Side-chain swaps in a minibinder against a Rhodobacterales phosphatase domain

The target is a phosphotyrosine protein phosphatase I domain-containing protein from Rhodobacterales, and its binding site is made mostly of loops, with part of one helix.

Target sequence: MRVLFICSSNLIRSPTAERHFANHPGIETLSAGIGADALRPLTAELIDWADLILTMEEGYADHVRERFADALGDTPMASLDVPDKFRRDAPELIALLEQQCAGWISGTGQQVR

Starting binder, 88 residues: QRRKPKKPSPEERRRIEEERRRLRKRYRALHEELWDVGDGEISEDLRERIEELVEDMEDYLEEFGPYLDEDQYELIRRIYDFFKDELQ

Folding the sequences together gives this model.
């Protein structure tokens, strides 16, 4: 299962999720940012790659629906509601990501929804 | 919002775009190196390169900030803040 994590700048939240969930069996992860100057800017190719899209905030999901509707198609997408207020590798960020992803990704790396 | 970015001349536009691309390559590379370090100490060499990036990003925002729309400015500012925080 291929999971794409999206935030604004691709600095902390989405890279943390990408690296953390890459250790789950049967999961491949990538991350991107919606801004053109993000570390990895979101592209239609990244959206086509994904089986599941998880955005850190609803505004990023709105951006995907508005700008990438054709590439998105029927791909499942949800917002995790993870705010931009954590430091790199913060344990509390990892804990929040695990909590918010539990409805989408099982502990065995299978899609739940 | 009422604030509109200044319109650059063709030469100013080329400089803005070229410097933006140069900065982006640098902060992408340094971000990758920083994540590979994890919670360990960053080397003096890496620290110096981050310091140089922070200075150049500050100069970019000072010189070219008036030409950026709000979303572009805030994104570049957020990246600057990230690297500046890593120095402390």
């Amino acid at each position: 299962m291929r999971v794409l994590f999206i935030c604004s700048s691709n600095l902390i939240r989405s890279p943390t999720a990408e690296r953390h969930f890459a250790n789950h069996p049967g999961i491949e992860t990538l991350s991107a940012g919606i801004g053109a100057d993000a570390l990895r800017p979101l592209t239609a190719e990244l959206i086509d790659w994904a089986d599941l899209i998880l955005t850190m905030e609803e505004g990023y999901a709105d951006h995907v629906r508005e700008r990438f509707a054709d590439a998105l198609g029927d791909t499942p997408m949800a917002s995790l509601d993870v705010p931009d207020k954590f430091r790199r590798d913060a344990p509390e960020l990892i804990a929040l990501l695990e909590q918010q992803c539990a409805g989408w990704i099982s502990g065995t790396g299978q899609q739940v929804r | 919002q009422r604030r509109k970015p200044k319109k650059p001349s063709p030469e100013e536009r080329r400089r803005i775009e070229e410097e933006r691309r140069r900065l982006r390559k640098r902060y992408r590379a340094l971000h990758e190196e920083l994540w590979d370090v994890g919670d360990g100490e960053i080397s003096e060499d890496l620290r110096e390169r981050i310091e140089e990036l922070v200075e150049d990003m500050e100069d970019y925002l000072e010189e070219f900030g008036p030409y950026l729309d709000e979303d572009q400015y805030e994104l570049i500012r957020r990246i600057y803040d990230f690297f500046k925080d890593e120095l402390q």

The site includes the target's hydrophobic Leu11, Ile12, Pro15 and Leu39, acidic Asp37 and Asp84, and basic Arg19, Arg87 and Arg88. All structures and effects here are predicted, with no input from binding measurements. Every swap is in the binder, and each mutant is built on and compared with the current lead, initially the starting design.

The first mutant carries Y27A, R28E, D36E and R78Q. Binder Tyr27 and Arg28 hydrogen-bond to the backbone of target Asp37 and Leu39, respectively, while binder Asp36 and Arg78 form salt bridges with target Arg19 and Asp84. Binding-wise, the mutant is predicted to be impaired. All these polar links disappear. Glu36 keeps its charge yet only grazes target Arg19, suggesting that length matters there, although no swap can be blamed individually.

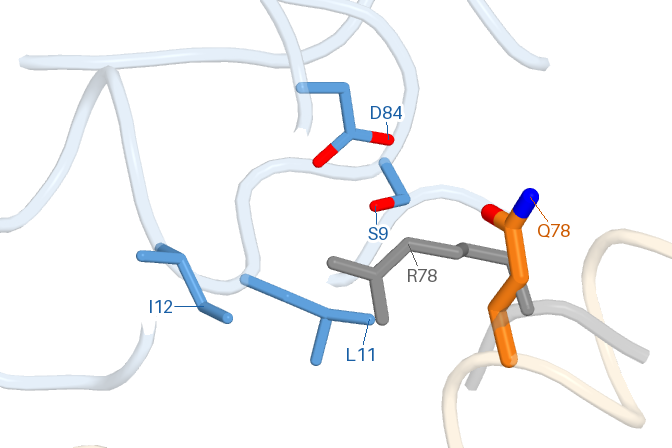
R78Q near target Ser9, Leu11 and Asp84, with the old side chain gray, the new one orange and target residues blue. Each close-up shows one of several predicted models, with close polar atoms joined by dashes; the description keeps to bonds found in a majority of the models.

Mutant 2 combines R24K, H31I, D39W and I79L. Binder His31 hydrogen-bonds to the target's Leu11 backbone and rests against Leu11, Pro15 and Leu39. Binder Ile79 also meets that leucine at position 11, while Arg24 and Asp39 make only marginal contact. If these swaps were made, binding would probably be compromised. The pose shifts, and despite new packing by binder Trp39, Ile31 retains only target Leu39. Isoleucine has no side-chain hydrogen-bonding group, which may explain part of the loss.

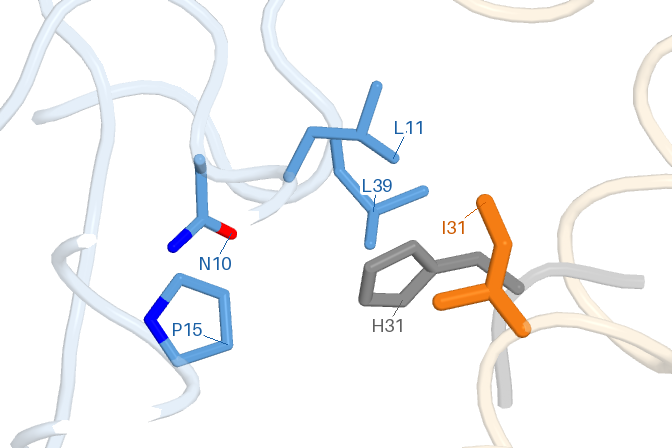
H31I beside target Leu11, Pro15 and Leu39.

Mutant 3 introduces R20A, Y27K, L34V and I79V. The binder's Arg20 and Tyr27 bond to target Asp37, its Leu34 lies against target Arg88, and its Ile79 against target Leu11. Checked in silico, this looks like a downgrade. Both valines keep their partners, but Ala20 and Lys27 give up the bonds to target Asp37. Leaving that carboxylate without its arginine is a plausible cost.

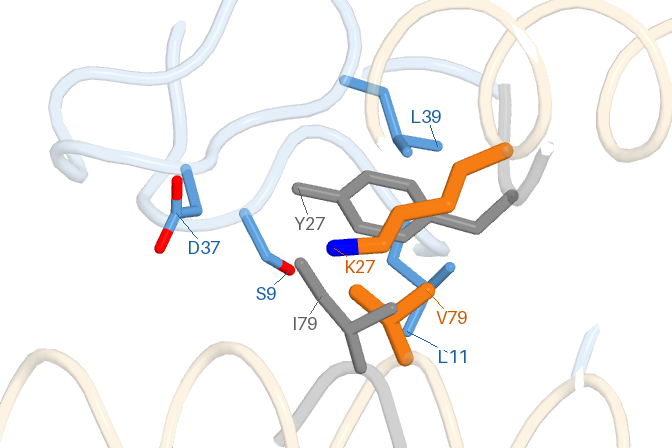
Y27K and I79V with target Leu11, Asp37 and Leu39.

Mutant 4 has R20I, R24Y, R28L and E86Q. The three binder arginines of helix 1 face the target's Asp37–Leu39 loop, and binder Glu86 pairs with target Arg88. Computationally, it binds far less favorably than the current lead. No reliable docked arrangement emerges, perhaps because charge pairing is removed at both ends of the site.

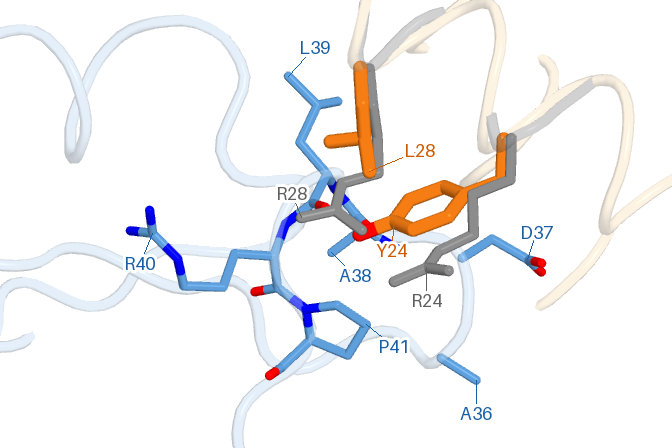
R24Y and R28L laid onto the earlier pose, near target Asp37, Leu39 and Pro41.

Mutant 5 makes Y27V, G38P, L75A and R78K. Binder Tyr27 and Gly38 hydrogen-bond to target Asp37 and Arg88, respectively; binder Leu75 touches target Ser9, Gly35 and Asp37; and binder Arg78 pairs with target Asp84. Predicted affinity turns out higher, and this mutant becomes the current lead. The old polar links go, but Val27 still meets target Leu39 and Ala75 settles against target Ala36. Binder Arg24 now engages target Asp37, and the backbones of binder Trp35 and Val37 bond to target Arg19 and Arg88. The smaller side chains may let the target's loop sit closer to binder Arg24, though the swaps are not tested separately.

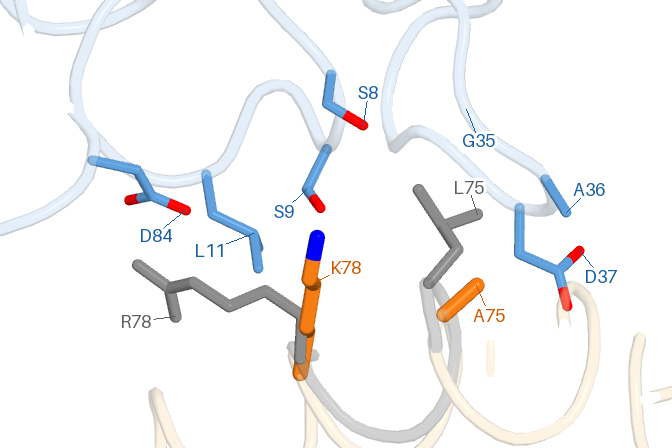
L75A and R78K near target Ser9, Leu11, Ala36, Asp37 and Asp84.

Mutant 6 carries R20Y, R24M, I79F and F82L. Both binder arginines form salt bridges with target Asp37, while binder Ile79 and Phe82 cover target Leu11. The computed outcome is a large loss of binding. The complex cannot be placed with confidence, plausibly because neither tyrosine nor methionine can balance the aspartate's charge.

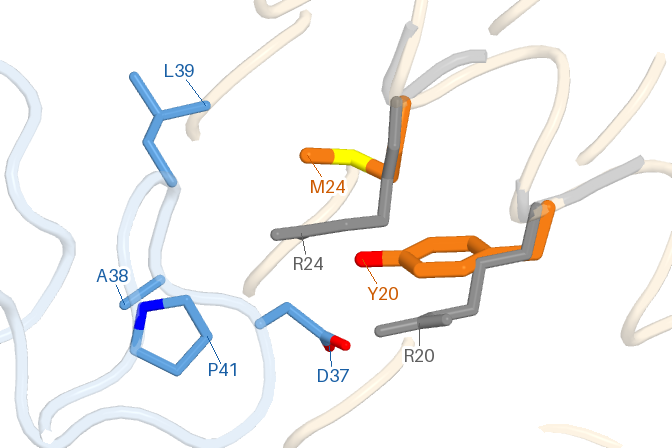
R24M and R20Y near target Asp37, Ala38 and Leu39.

Mutant 7 brings V27I, W35F, D71E and A75M. Binder Val27 touches target Leu39, binder Asp71 and Ala75 lie by target Ala36, and binder Trp35 spreads over target Pro15, Thr16, Arg19, Arg88 and Asp89. Predicted binding is essentially unchanged, so the current lead stays. Phe35 retains target Pro15, Arg19 and Arg88, and Met75 reaches more of the target. Binder Lys78 gains a salt bridge as Arg24 loses one, so the changes may simply cancel.

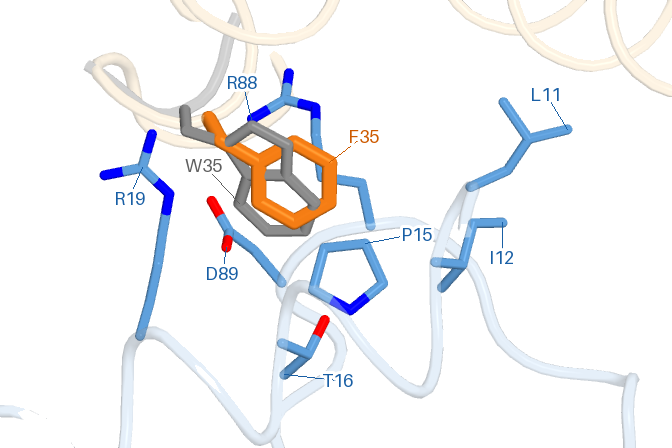
W35F against target Pro15, Thr16, Arg19 and Arg88.

Mutant 8 combines V27Y, H31M, L34Y and K78S. Binder Val27 and His31 share target Leu39, with the histidine also bonding to the target's Leu11 backbone. Binder Leu34 meets target Arg88, and Lys78 makes only light contact. With these swaps, binding would probably be severely compromised. Tyr27 recovers its bond to target Asp37, but binder Arg24 loses backbone bonds in that loop, and Met31 lets go of target Leu11 and Pro15. Tyrosine may compete with the arginine, while methionine seems unable to replace the histidine's polar ring.

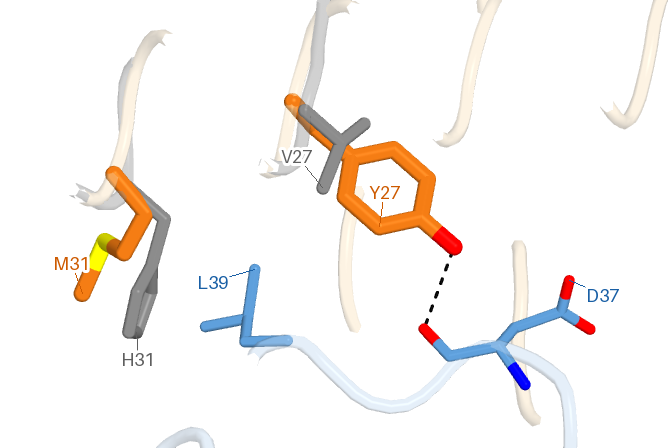
H31M and V27Y near target Asp37 and Leu39, with the old binder laid onto the new pose.

Mutant 9 has R24I, L34I, D71Y and K78L. Binder Arg24 binds the target's Asp37 carboxylate and the backbone from Asp37 to Leu39, binder Leu34 holds target Arg88, and the other two sit at the fringe. In silico, this looks like a major downgrade. Ile24 touches target Asp37 without bonding to it, and Ile34 only brushes target Arg88. Hydrophobic contact is probably a poor substitute for the arginine's polar network.

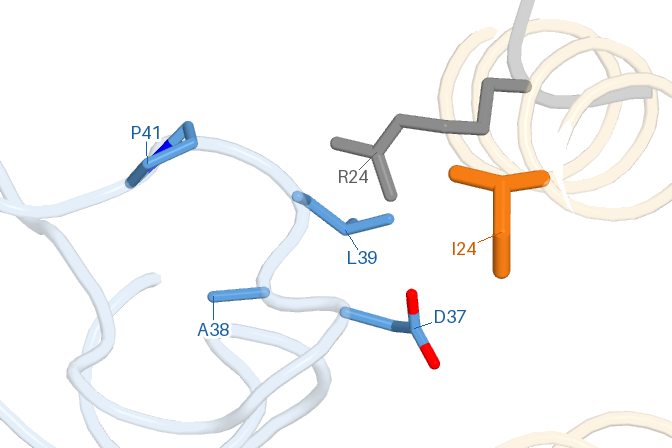
R24I beside target Asp37, Ala38 and Leu39.

Mutant 10 introduces L34E, D39E, I79W and E86Q. The binder's Leu34 and Glu86 engage target Arg88, its Asp39 pairs with target Arg87, and its Ile79 sits on target Leu11. Computationally, it binds much less well than the current lead. Glu34 gains a salt bridge to target Arg88, but Gln86 keeps only a hydrogen bond and Glu39 disengages. Trp79 extends to target Asp37, whose backbone bond to binder Arg24 is lost, so crowding may contribute.

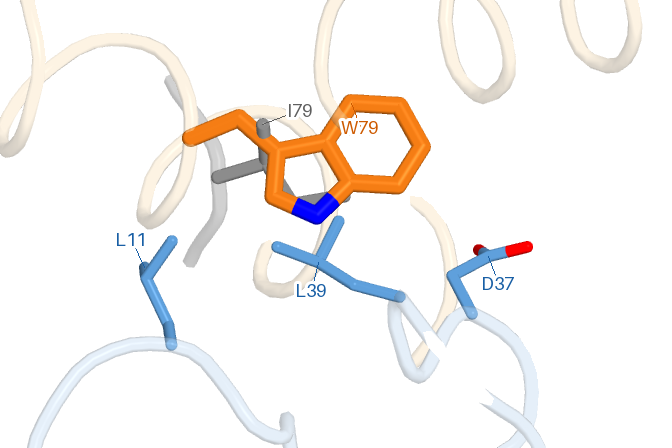
I79W among target Leu11, Asp37 and Leu39.

Mutant 11 makes R20N, R24E, L34V and I76L. The binder's two arginines pair with target Asp37, which binder Ile76 grazes, and binder Leu34 lies on target Arg88. Modelled affinity turns out lower. Val34 preserves its contacts, and Asn20 and Leu76 both reach target Asp37, but Glu24 has no stable partner. Replacing attraction to the aspartate with a like charge is the likely penalty.

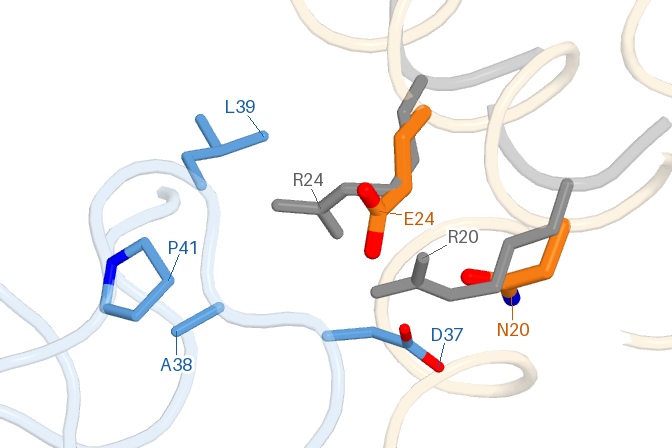
R24E and R20N near target Asp37, Ala38 and Leu39.

Mutant 12 carries R24E, L34H, D36K and E86D. Binder Arg24 pairs with target Asp37, binder Asp36 with target Arg19, and binder Leu34 and Glu86 contact target Arg88. The predicted outcome is a steep loss of binding. No dependable pose is found. Two charge reversals, each facing its former salt-bridge partner, could account for this.

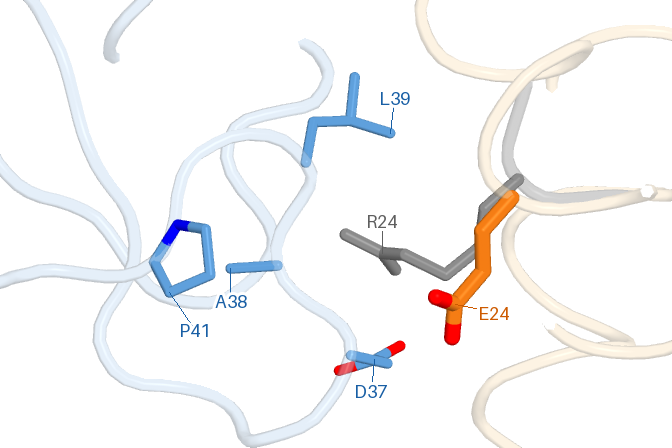
R24E near target Asp37, Ala38 and Leu39.

Mutant 13 combines H31M, L34F, D39E and E86Q. Binder His31 sits among target Leu11, Pro15 and Leu39, and the other three address target Arg87 or Arg88. Binding-wise, the mutant is predicted to be badly impaired. Its placement is too uncertain to read contacts from, but losing the histidine's hydrogen bond together with the charge at binder position 86 may weaken both the center and the edge.

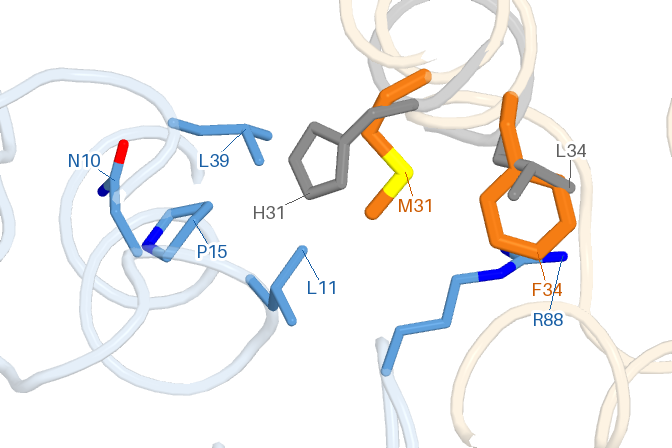
H31M and L34F laid onto the earlier pose, with target Leu11, Pro15, Leu39 and Arg88.

Mutant 14 brings P5A, E70D, Q72L and D81N. Binder Gln72 grazes target Ala36, and the others have no lasting contact with the target. If these swaps were made, binding would probably improve, and this mutant becomes the current lead. Leu72 rests against target Asp37, as binder Ile76 now does again. Snugger packing around the aspartate may help, but the other three swaps remain away from the target, and contacts cannot reveal their share.

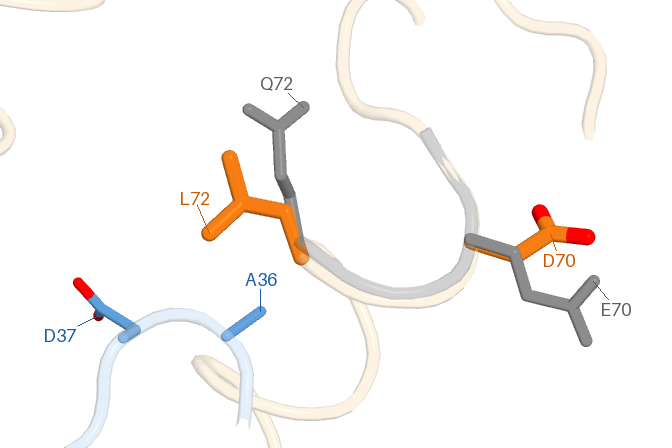
Q72L and E70D with target Ala36 and Asp37.

Mutant 15 has R20Q, L34R, L72P and E86A. The binder's Arg20 and Leu72 contact target Asp37, its Leu34 meets target Arg88, and its Glu86 bridges target Arg87 and Arg88. Checked in silico, this looks like a substantial downgrade. The pose moves, Gln20, Pro72 and Ala86 disengage, and binder Trp35 leaves target Pro15 and Thr16. Arg34 probably repels target Arg88, and proline may disturb the binder's third helix.

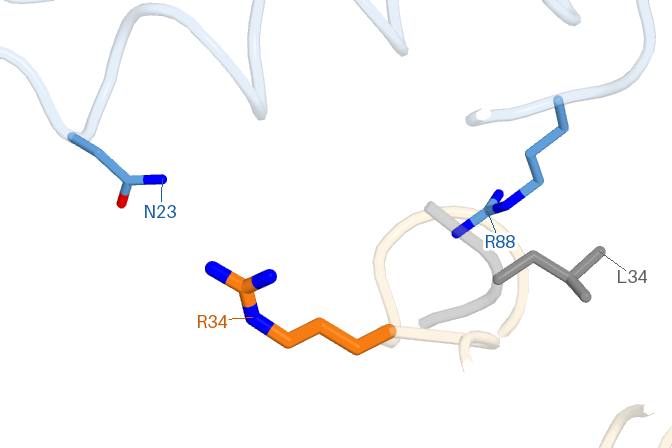
L34R near target Asn23 and Arg88, with the old binder laid onto the new pose.

Mutant 16 introduces R24Q, L34N, D36E and D85V. Binder Arg24 grips the target's Asp37 loop, binder Leu34 and Asp36 hold target Arg88 and Arg19, and binder Asp85 skims target Arg87. Computationally, it compares very unfavorably with the current lead. Gln24 hydrogen-bonds to target Asp37 but offers no charge, Asn34 and Glu36 lose their partners, and binder Trp35 slips off target Pro15, Thr16 and Arg19. The end of helix 1 appears to lose its seating.

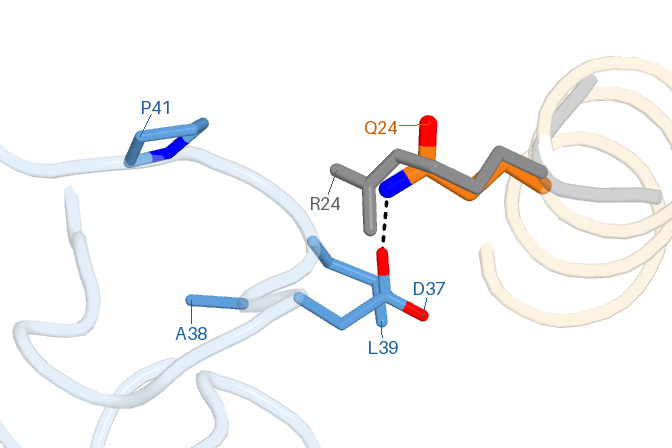
R24Q beside target Asp37, Ala38 and Leu39.

Mutant 17 makes V27W, W35E, D36H and I42W. Binder Trp35 covers target Pro15, Thr16, Arg19 and Arg88, and binder Asp36 pairs with target Arg19. Binder Val27 lightly touches target Leu39, while Ile42 is clear of the target. Predicted affinity turns out much lower. Trp27 reaches target Asp37, and Glu35 takes over the salt bridge that His36 drops. That exchange seemingly cannot replace the broad surface of an aromatic ring at position 35.

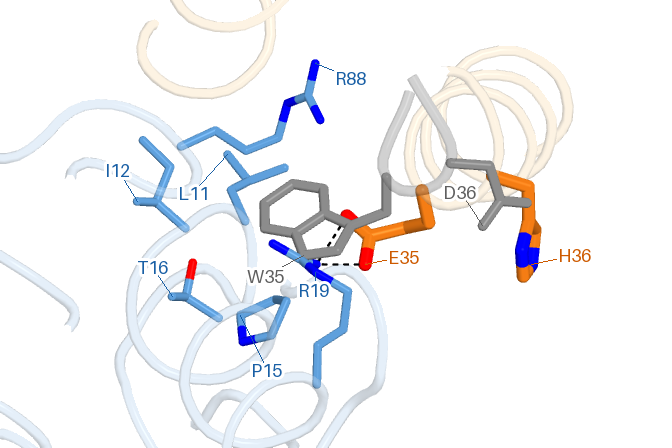
W35E and D36H near target Pro15, Thr16, Arg19 and Arg88.

The best design overall is mutant 14, which carries Y27V, G38P, L75A and R78K together with P5A, E70D, Q72L and D81N. It has a confidently modelled interface and is predicted to bind better than the start.

Final sequence: QRRKAKKPSPEERRRIEEERRRLRKRVRALHEELWDVPDGEISEDLRERIEELVEDMEDYLEEFGPYLDDDLYEAIRKIYNFFKDELQ

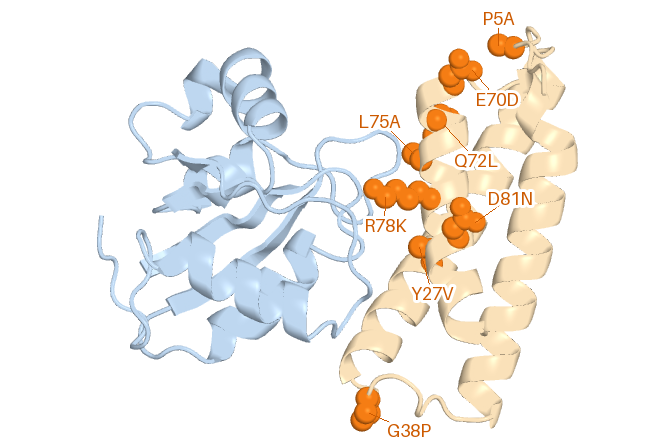
The final complex, with the target pale blue, the binder pale orange and side chains that differ from the start as orange spheres.

The predictions favor a hydrophobic center flanked by matched charges, although grouped swaps make each assignment an inference. Target Asp37 and its neighboring backbone suit arginines at binder positions 20 and 24, with Leu72 and Ile76 packed alongside. The target's Leu11, Pro15 and Leu39 suit histidine at binder position 31, which supplies both packing and a hydrogen bond, while binder Ile79 and Phe82 further cover target Leu11. Binder position 35 favors an aromatic ring, tryptophan or possibly phenylalanine. The target's Arg19, Arg87 and Arg88 are best met by binder Asp36, Asp39 and Glu86, with Leu34 against the last arginine. Valine or isoleucine fits binder position 27, and alanine or methionine position 75.

The models disfavor neutralizing or reversing the charges at binder positions 20, 24, 36 and 86, lengthening Asp36 or Asp39 to glutamate, replacing His31 with a hydrophobic side chain, and placing bulky rings at positions 27, 34 or 79.